# Minibinder mutants against Activator of Hsp90 ATPase homolog 1-like protein

The target was Activator of Hsp90 ATPase homolog 1-like protein from Salinicoccus.

Target sequence: MTERIDEANLMISAPQETLYQAFLKEEAFKSWFTPNDMTSEIESFDPTEGGTFVVNLFYDDEEATGKTAGNTDRFTGTFKVLNPYNRVVFDIDFDTEDEQYKAVMEQEWTLIDQGNETEVNVVCRNVPDGVDQTEHERALILNLYRLADYVGATE

Starting binder: SKRYRVRVDRAVLEAALSGEDAEETAANLEILEDDGSDTVLVSATADVLVDLAMRGGIKSLRVEPQ

Modelled complex:
């Protein structure tokens, strides 16, 4: 009955195809997926169905406690669905033995063409218990804003 | 900060600009154009826009090139 769903959405004035391509380009993904108070390093990035990517996120505050080690969140993603230009689904698996972060999260991104705008939705399922829902949804909204920023800069 | 054309909930925006968070909001958001419609042009940080969105204040967004 009660299943946790972490979600966000934003109407972005950009073409659906442009937004979709930002999931498949390593430099674009790094730019918009990295939270404001962090930096990131992408160790690998294979944007095909079944392909994986590995990301290290480093908190700018060195005293912050990350989800995996020290001030870091390291995770492996797996692309499950790449439907041009309307849907991207991937799993996020944190590289940790900490039980509160061990669940494999699914992120489903949908892009709905509305003419001059695109409705972008993200729905996260199986979110690890250690991830606070309010903080996570704030981070998802930030991802949406950074995605909008990235595509606005490349027009 | 960057320029955004944002369709807003006016009550939420006004509360942020005149309520207990007014000084912090004003440090991170400047209204550049406001014709009285539900859309405003702002110069803002992404963080302040996220704060407004969490309050239900943002309906849609367009990034304005600088």
């Amino acid at each position: 009955m009660t299943e946790r769903i972490d979600e966000a959405n934003l109407m972005i004035s950009a073409p659906q195809e442009t937004l979709y391509q930002a999931f498949l380009k390593e430099e674009a993904f790094k730019s918009w997926f990295t939270p404001n108070d962090m930096t990131s390093e992408i160790e690998s990035f294979d944007p095909t169905e079944g392909g994986t990517f590995v990301v290290n996120l480093f908190y700018d505050d060195e005293e912050a406690t990350g989800k995996t080690a020290g001030n870091t969140d390291r995770f492996t993603g797996t692309f499950k669905v790449l439907n041009p230009y309307n849907r991207v689904v991937f799993d996020i698996d944190f590289d940790t033995e900490d039980e509160q972060y061990k669940a494999v999260m699914e992120q489903e991104w949908t892009l709905i063409d509305q003419g001059n705008e695109t409705e972008v939705n993200v729905v996260c399922r199986n979110v690890p218990d250690g991830v606070d829902q309010t903080e996570h949804e704030r981070a998802l909204i930030l991802n949406l804003y950074r995605l909008a920023d990235y595509v606005g800069a490349t027009e | 900060s960057k320029r955004y054309r944002v369709r807003v909930d006016r009550a939420v925006l006004e509360a942020a600009l005149s309520g207990e968070d007014a000084e912090e909001t004003a440090a991170n958001l400047e209204i550049l154009e406001d014709d009285g419609s539900d859309t405003v042009l702002v110069s803002a940080t992404a963080d302040v826009l996220v704060d407004l969105a969490m309050r239900g204040g943002i309906k849609s967004l367009r990034v304005e090139p600088q």

All structures and binding effects described here, however plausible, were computed rather than measured.

## 1. L61M

The binder's Leu61, on strand 4, lay against target Tyr145 and formed backbone hydrogen bonds with target Met11 and Ser13. When introduced into the binder, L61M was predicted to impair binding, so the starting design remained the parent. Met61 reached target Leu10, and binder Val50 picked up target Tyr145, but the bond to Ser13 disappeared. The longer side chain may have disturbed the strand pairing.

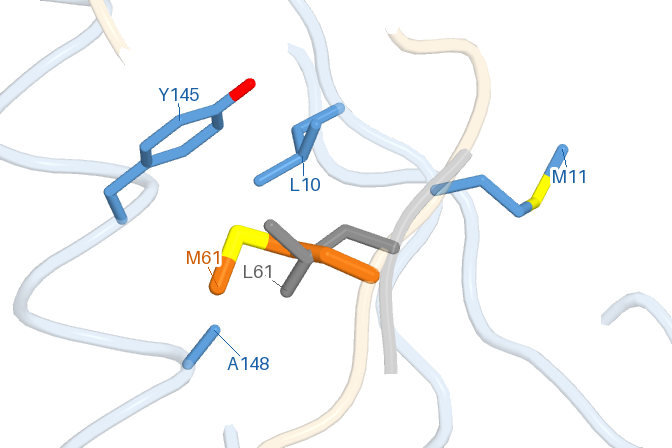
L61M, with the old side chain in gray, the new one in orange, and target Leu10, Met11, Tyr145 and Ala148 in blue. In every panel, a dashed line is a polar contact in that particular model; a bond that most other predictions lack is treated as absent in the text.

## 2. L49R and I58E

Binder Leu49, on helix 3, rested on target Tyr145, while the binder's loop residue Ile58 only grazed target Leu10 and Tyr145. With L49R and I58E on the binder, predicted binding was far down against the parent, and the pair was dropped. No reliable bound structure emerged. Charges beside this largely nonpolar patch were probably costly, though either mutation could have been responsible.

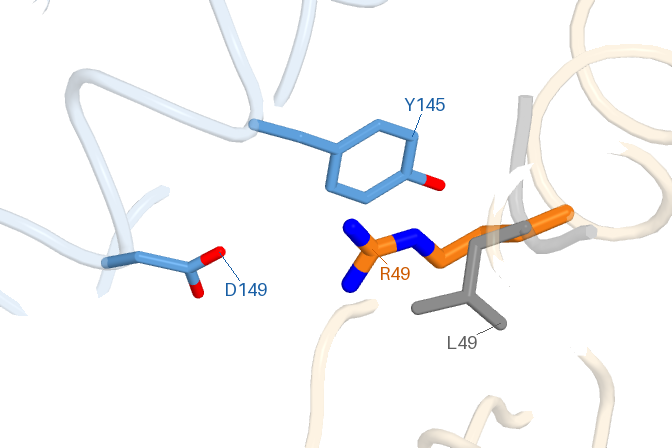
L49R with target Tyr145 and Asp149.

## 3. L61F

This mutant put an aromatic ring in place of binder Leu61, beside target Met11, Ser13 and Tyr145. With L61F engineered in, the target was expected to find the binder a looser partner, and leucine stayed. The mutant could not be placed with confidence. Phenylalanine may have been too bulky to let the two backbones pair.

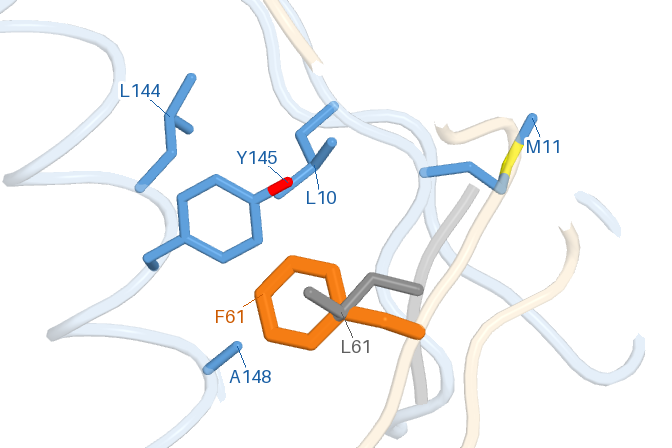
L61F with target Leu10, Met11, Leu144, Tyr145 and Ala148.

## 4. D51Q

Asp51, on the binder's helix 3, formed a salt bridge with target Arg138. D51Q was worth a look because it weakened predicted binding, which left the parent in place. Its contacts were uncertain, but neutral glutamine cannot form a salt bridge, a likely reason for the loss.

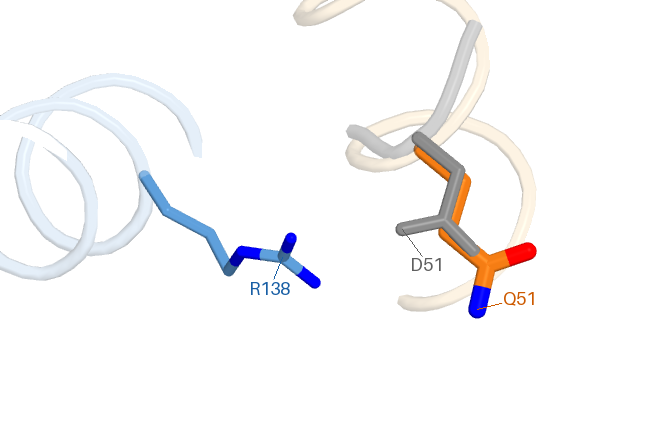
D51Q with target Arg138.

## 5. Y4E and D51N

Binder Tyr4, on strand 1, touched and hydrogen-bonded to target Asp149, while binder Asp51 paired with target Arg138. When introduced together, Y4E and D51N severely impaired modelled binding and were discarded. No dependable complex was obtained. Glu4 may have repelled Asp149 while Asn51 gave up the salt bridge, but their effects were not separated.

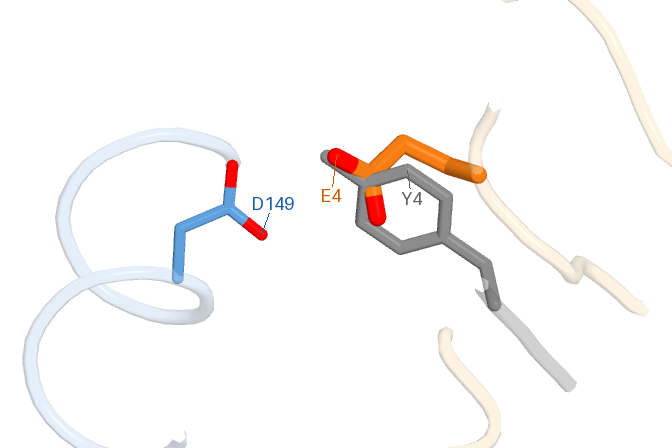
Y4E with target Asp149.

## 6. V50E

Val50, on the binder's helix 3, nestled against Arg138, Ile141 and Leu142 of a target helix. V50E on the binder sent computed binding far below the parent's and was rejected. The binding geometry was unresolved. Burying a carboxylate against Ile141 and Leu142 probably cost more than any attraction to Arg138 could repay.

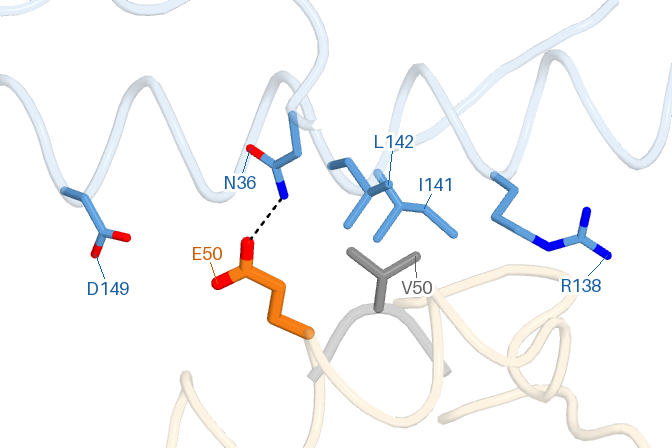
V50E with target residues including Arg138, Ile141 and Leu142.

## 7. V50A and I58A

Binder Val50 covered target Arg138, Ile141 and Leu142, and binder Ile58 brushed target Leu10 and Tyr145. Engineering in V50A and I58A gave the target a predicted looser partner, so neither was kept. Ala50 held on to Leu142 alone, and Ala58 made no lasting contact. Binder Ala46 met target Tyr145, but binder Leu61 lost its backbone bond to target Ser13. Reduced nonpolar packing at either trimmed position could explain the decline.

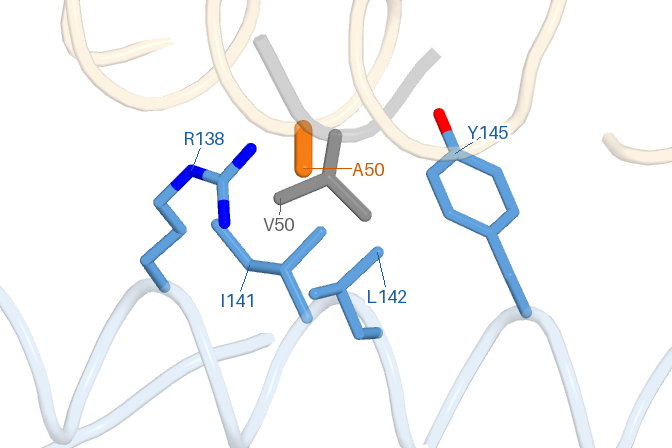
V50A with target Arg138, Ile141, Leu142 and Tyr145.

## 8. L49Y and R62K

The binder's Leu49 sat on target Tyr145, and its strand 4 residue Arg62 on target Ser13. L49Y with R62K was of interest because it hardly moved predicted binding, and the parent was retained. Both new side chains kept the old partners. Target Tyr145 gained packing from binder Ala46 and Tyr4, and the Tyr4 hydrogen bond switched to it from target Asp149. Binder Val63 left target Ala148. These gains and losses may have balanced.

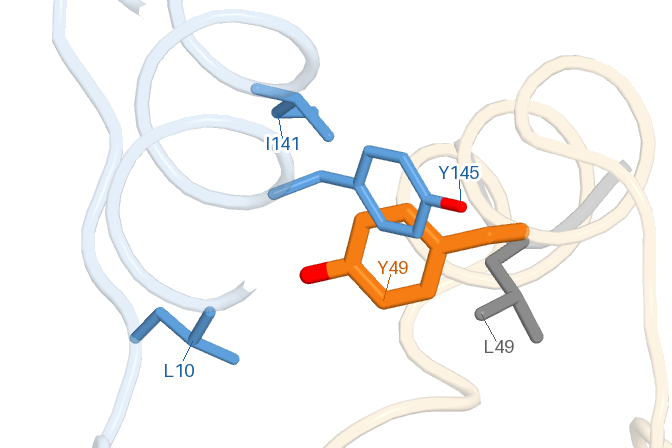
L49Y with target Leu10, Ile141 and Tyr145.

## 9. D47T

Asp47, on the binder's helix 3, hydrogen-bonded to Asn36 in a target loop. When introduced, D47T had essentially no effect on computed binding and was not adopted. Thr47 had no persistent target partner, suggesting that the bond to Asn36 contributed little.

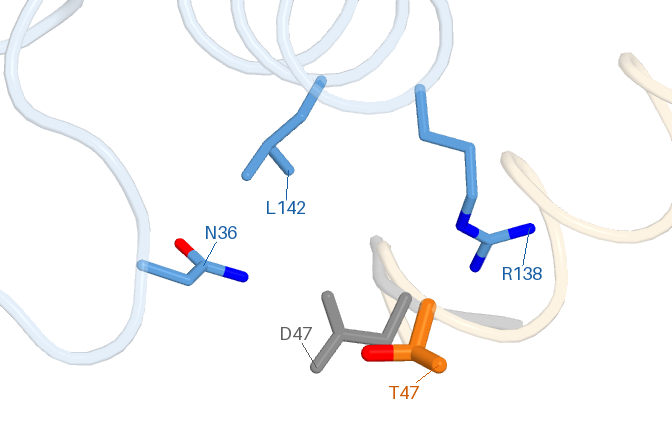
D47T with target Asn36, Arg138 and Leu142.

## 10. V50K and L61N

Binder Val50 contacted target Arg138, Ile141 and Leu142, while binder Leu61 touched target Tyr145 and paired with the target backbone at Met11 and Ser13. With V50K and L61N on the binder, predicted binding fell sharply, and the parent stood. The mutant had no trustworthy bound arrangement. Both mutations put polar groups at nonpolar contacts, and Lys50 may also have repelled Arg138.

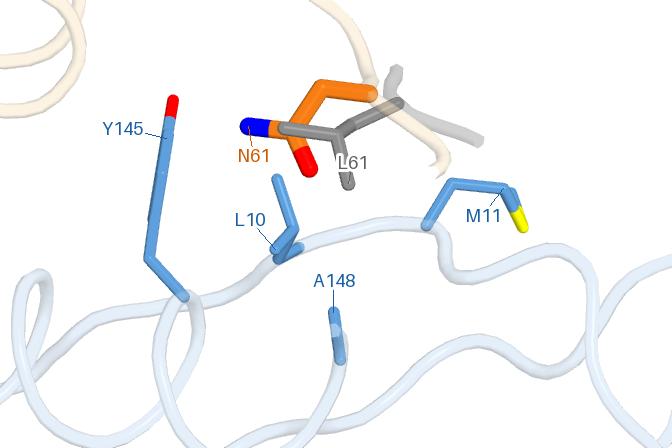
L61N laid onto the parent's pose, with target Leu10, Met11, Tyr145 and Ala148.

## 11. A46E and L61V

Ala46, on the binder's helix 3, only skimmed target Asn36, Leu142 and Tyr145, while binder Leu61 engaged target Met11, Ser13 and Tyr145. With A46E and L61V engineered in, the target was predicted to find the binder a tighter partner, and this mutant became the parent.

Glu46 lay against target Leu142 and Arg146 and formed a salt bridge with the latter, despite the like charge of target Asp149 nearby. Val61 preserved the backbone bonds and Tyr145 contact while adding target Leu10, and binder Val50 also reached Tyr145. The new ion pair, valine's compact, strand-favoring shape, or both could have helped.

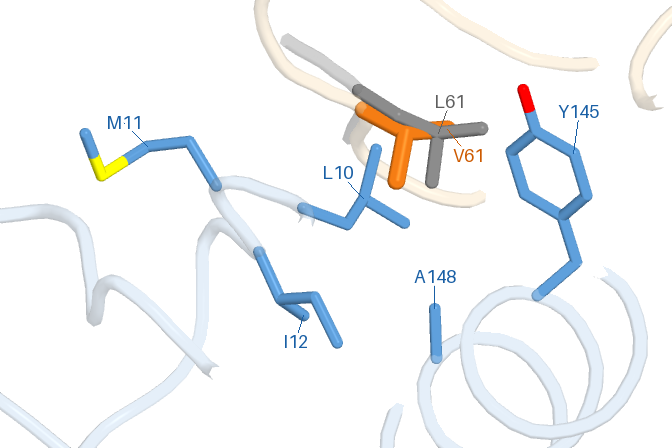
L61V with target Leu10, Met11, Ile12, Tyr145 and Ala148.

## 12. S60W

In the new parent, Ser60 on strand 4 touched target Met11 and hydrogen-bonded to target Glu117. S60W merited attention because it greatly impaired modelled binding, so serine stayed. Trp60 kept those interactions and added contact with target Ser13. The contacts did not explain the loss.

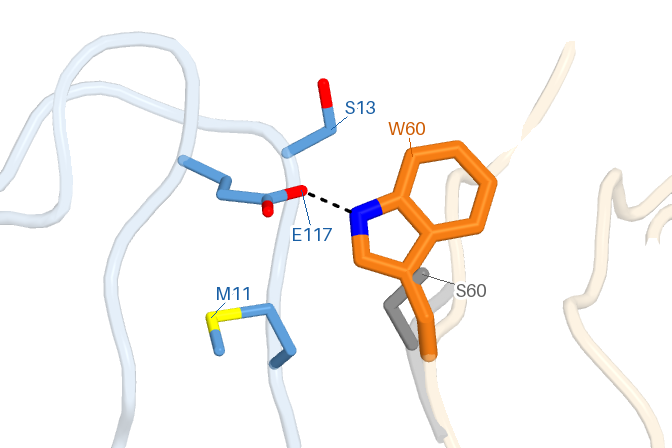
S60W with target Met11, Ser13 and Glu117.

## 13. M54D and S60T

Binder Met54, on helix 3, lay across target Arg138 and Ile141, and binder Ser60 met target Met11 and Glu117. When introduced into the parent, M54D and S60T were predicted to weaken binding greatly and were set aside. No convincing complex was found. A short, charged aspartate probably suited Ile141 poorly, though threonine's extra bulk at binder position 60 may also have mattered.

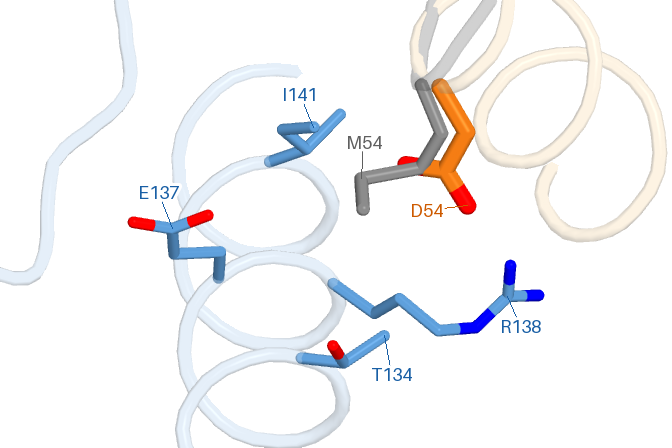
M54D laid onto the parent's pose, with target Thr134, Glu137, Arg138 and Ile141.

## 14. K59E and V63Y

On the binder's strand 4, Lys59 scarcely reached target Met11, and Val63 rested on target Ala148 and Asp149. K59E and V63Y on the binder took computed binding far above the parent's, and both were carried forward. Tyr63 stretched along the target helix over Asp149, Gly152 and Ala153, while Glu59 stayed at the margin. Binder Glu46 lost its packing against target Arg146, and binder Asp47 its bond to target Asn36. A broad ring covering small helix residues was a plausible source of the gain, but the charge reversal could have contributed.

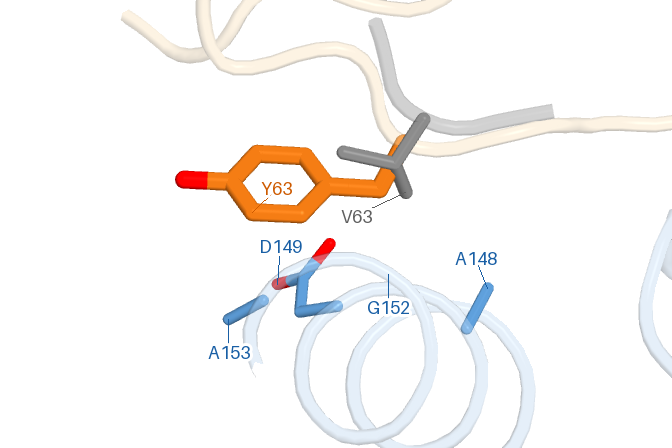
V63Y with target Ala148, Asp149, Gly152 and Ala153.

## 15. L49M

The parent's Leu49 leaned on target Tyr145 and made a backbone hydrogen bond to it. Engineering in L49M offered the target a predicted tighter partner, which became the parent. Met49 kept these interactions, and binder Tyr4 now also touched Tyr145. Flexible methionine may have let the binder settle more closely around that ring.

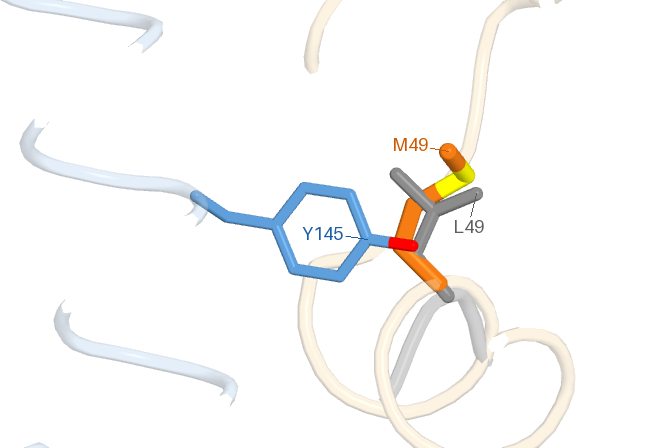
L49M with target Tyr145.

## 16. K2N and V61L

Binder Lys2, on strand 1, formed a salt bridge with target Asp149, close to the like-charged target Arg146. Binder Val61 contacted target Leu10, Ile12 and Tyr145 and paired with the target backbone. K2N with V61L was notable because it sharply reduced predicted binding, and neither was kept.

Asn2 made only a hydrogen bond to Asp149, and Leu61 kept the backbone pairing but lost Ile12. Binder Tyr4 also left Tyr145, and binder Ile58 left Leu10. The missing salt bridge, the poorer packing, or both were likely responsible.

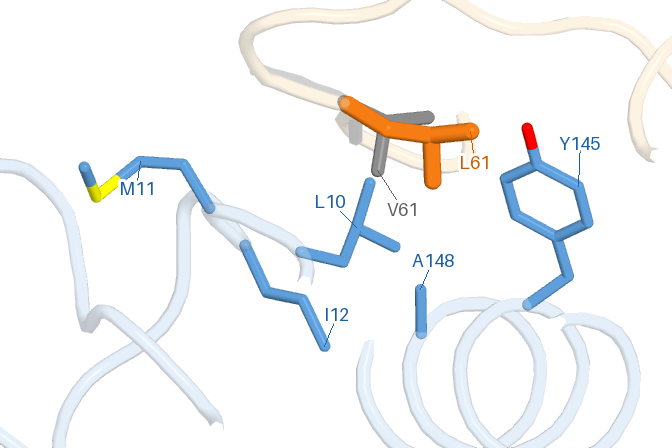
V61L with target Leu10, Met11, Ile12, Tyr145 and Ala148.

## The final design and what the predictions favored

The best design was mutant 15, carrying A46E, L49M, K59E, L61V and V63Y. Its interface was confidently modelled, and it was predicted to bind far better than the start.

Final binder: SKRYRVRVDRAVLEAALSGEDAEETAANLEILEDDGSDTVLVSATEDVMVDLAMRGGIESVRYEPQ

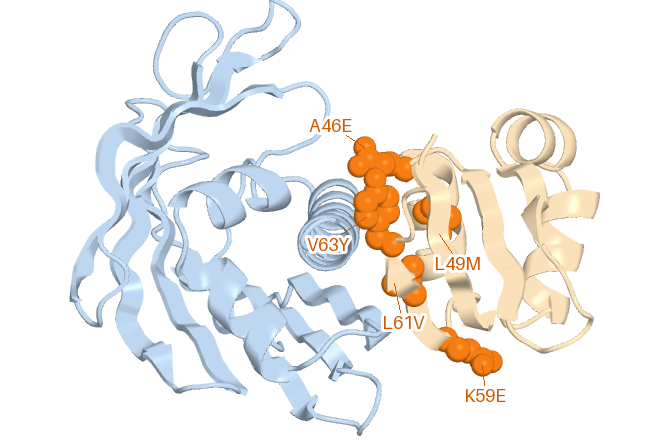
The whole final complex, with the target in pale blue, the binder in pale orange and side chains that differ from the start as orange spheres.

On the binder's helix 3, the predictions favored nonpolar side chains: Val50 and Met54 against the target surface around Ile141, and Met49 against target Tyr145. Complementary charges flanked this patch, with binder Asp51, Glu46 and Lys2 facing target Arg138, Arg146 and Asp149, respectively, although only Asp51 was mutated alone. Binder Tyr4 spanned target Tyr145 and Asp149, whereas the bond to target Asn36 appeared dispensable.

On the binder's strand 4, they favored backbone pairing with target Met11 and Ser13, a small serine at 60, a compact valine at 61 and a tyrosine at 63 over target Gly152 and Ala153. The last two preferences rested on paired mutations.

The predictions argued against a charge at binder position 50, a neutral amide at 51, tryptophan at 60, and methionine or phenylalanine at 61. Less certainly, because only double mutants tested them, they also disfavored charges at binder positions 4, 49, 54 and 58, and trimming 50 and 58 to alanine.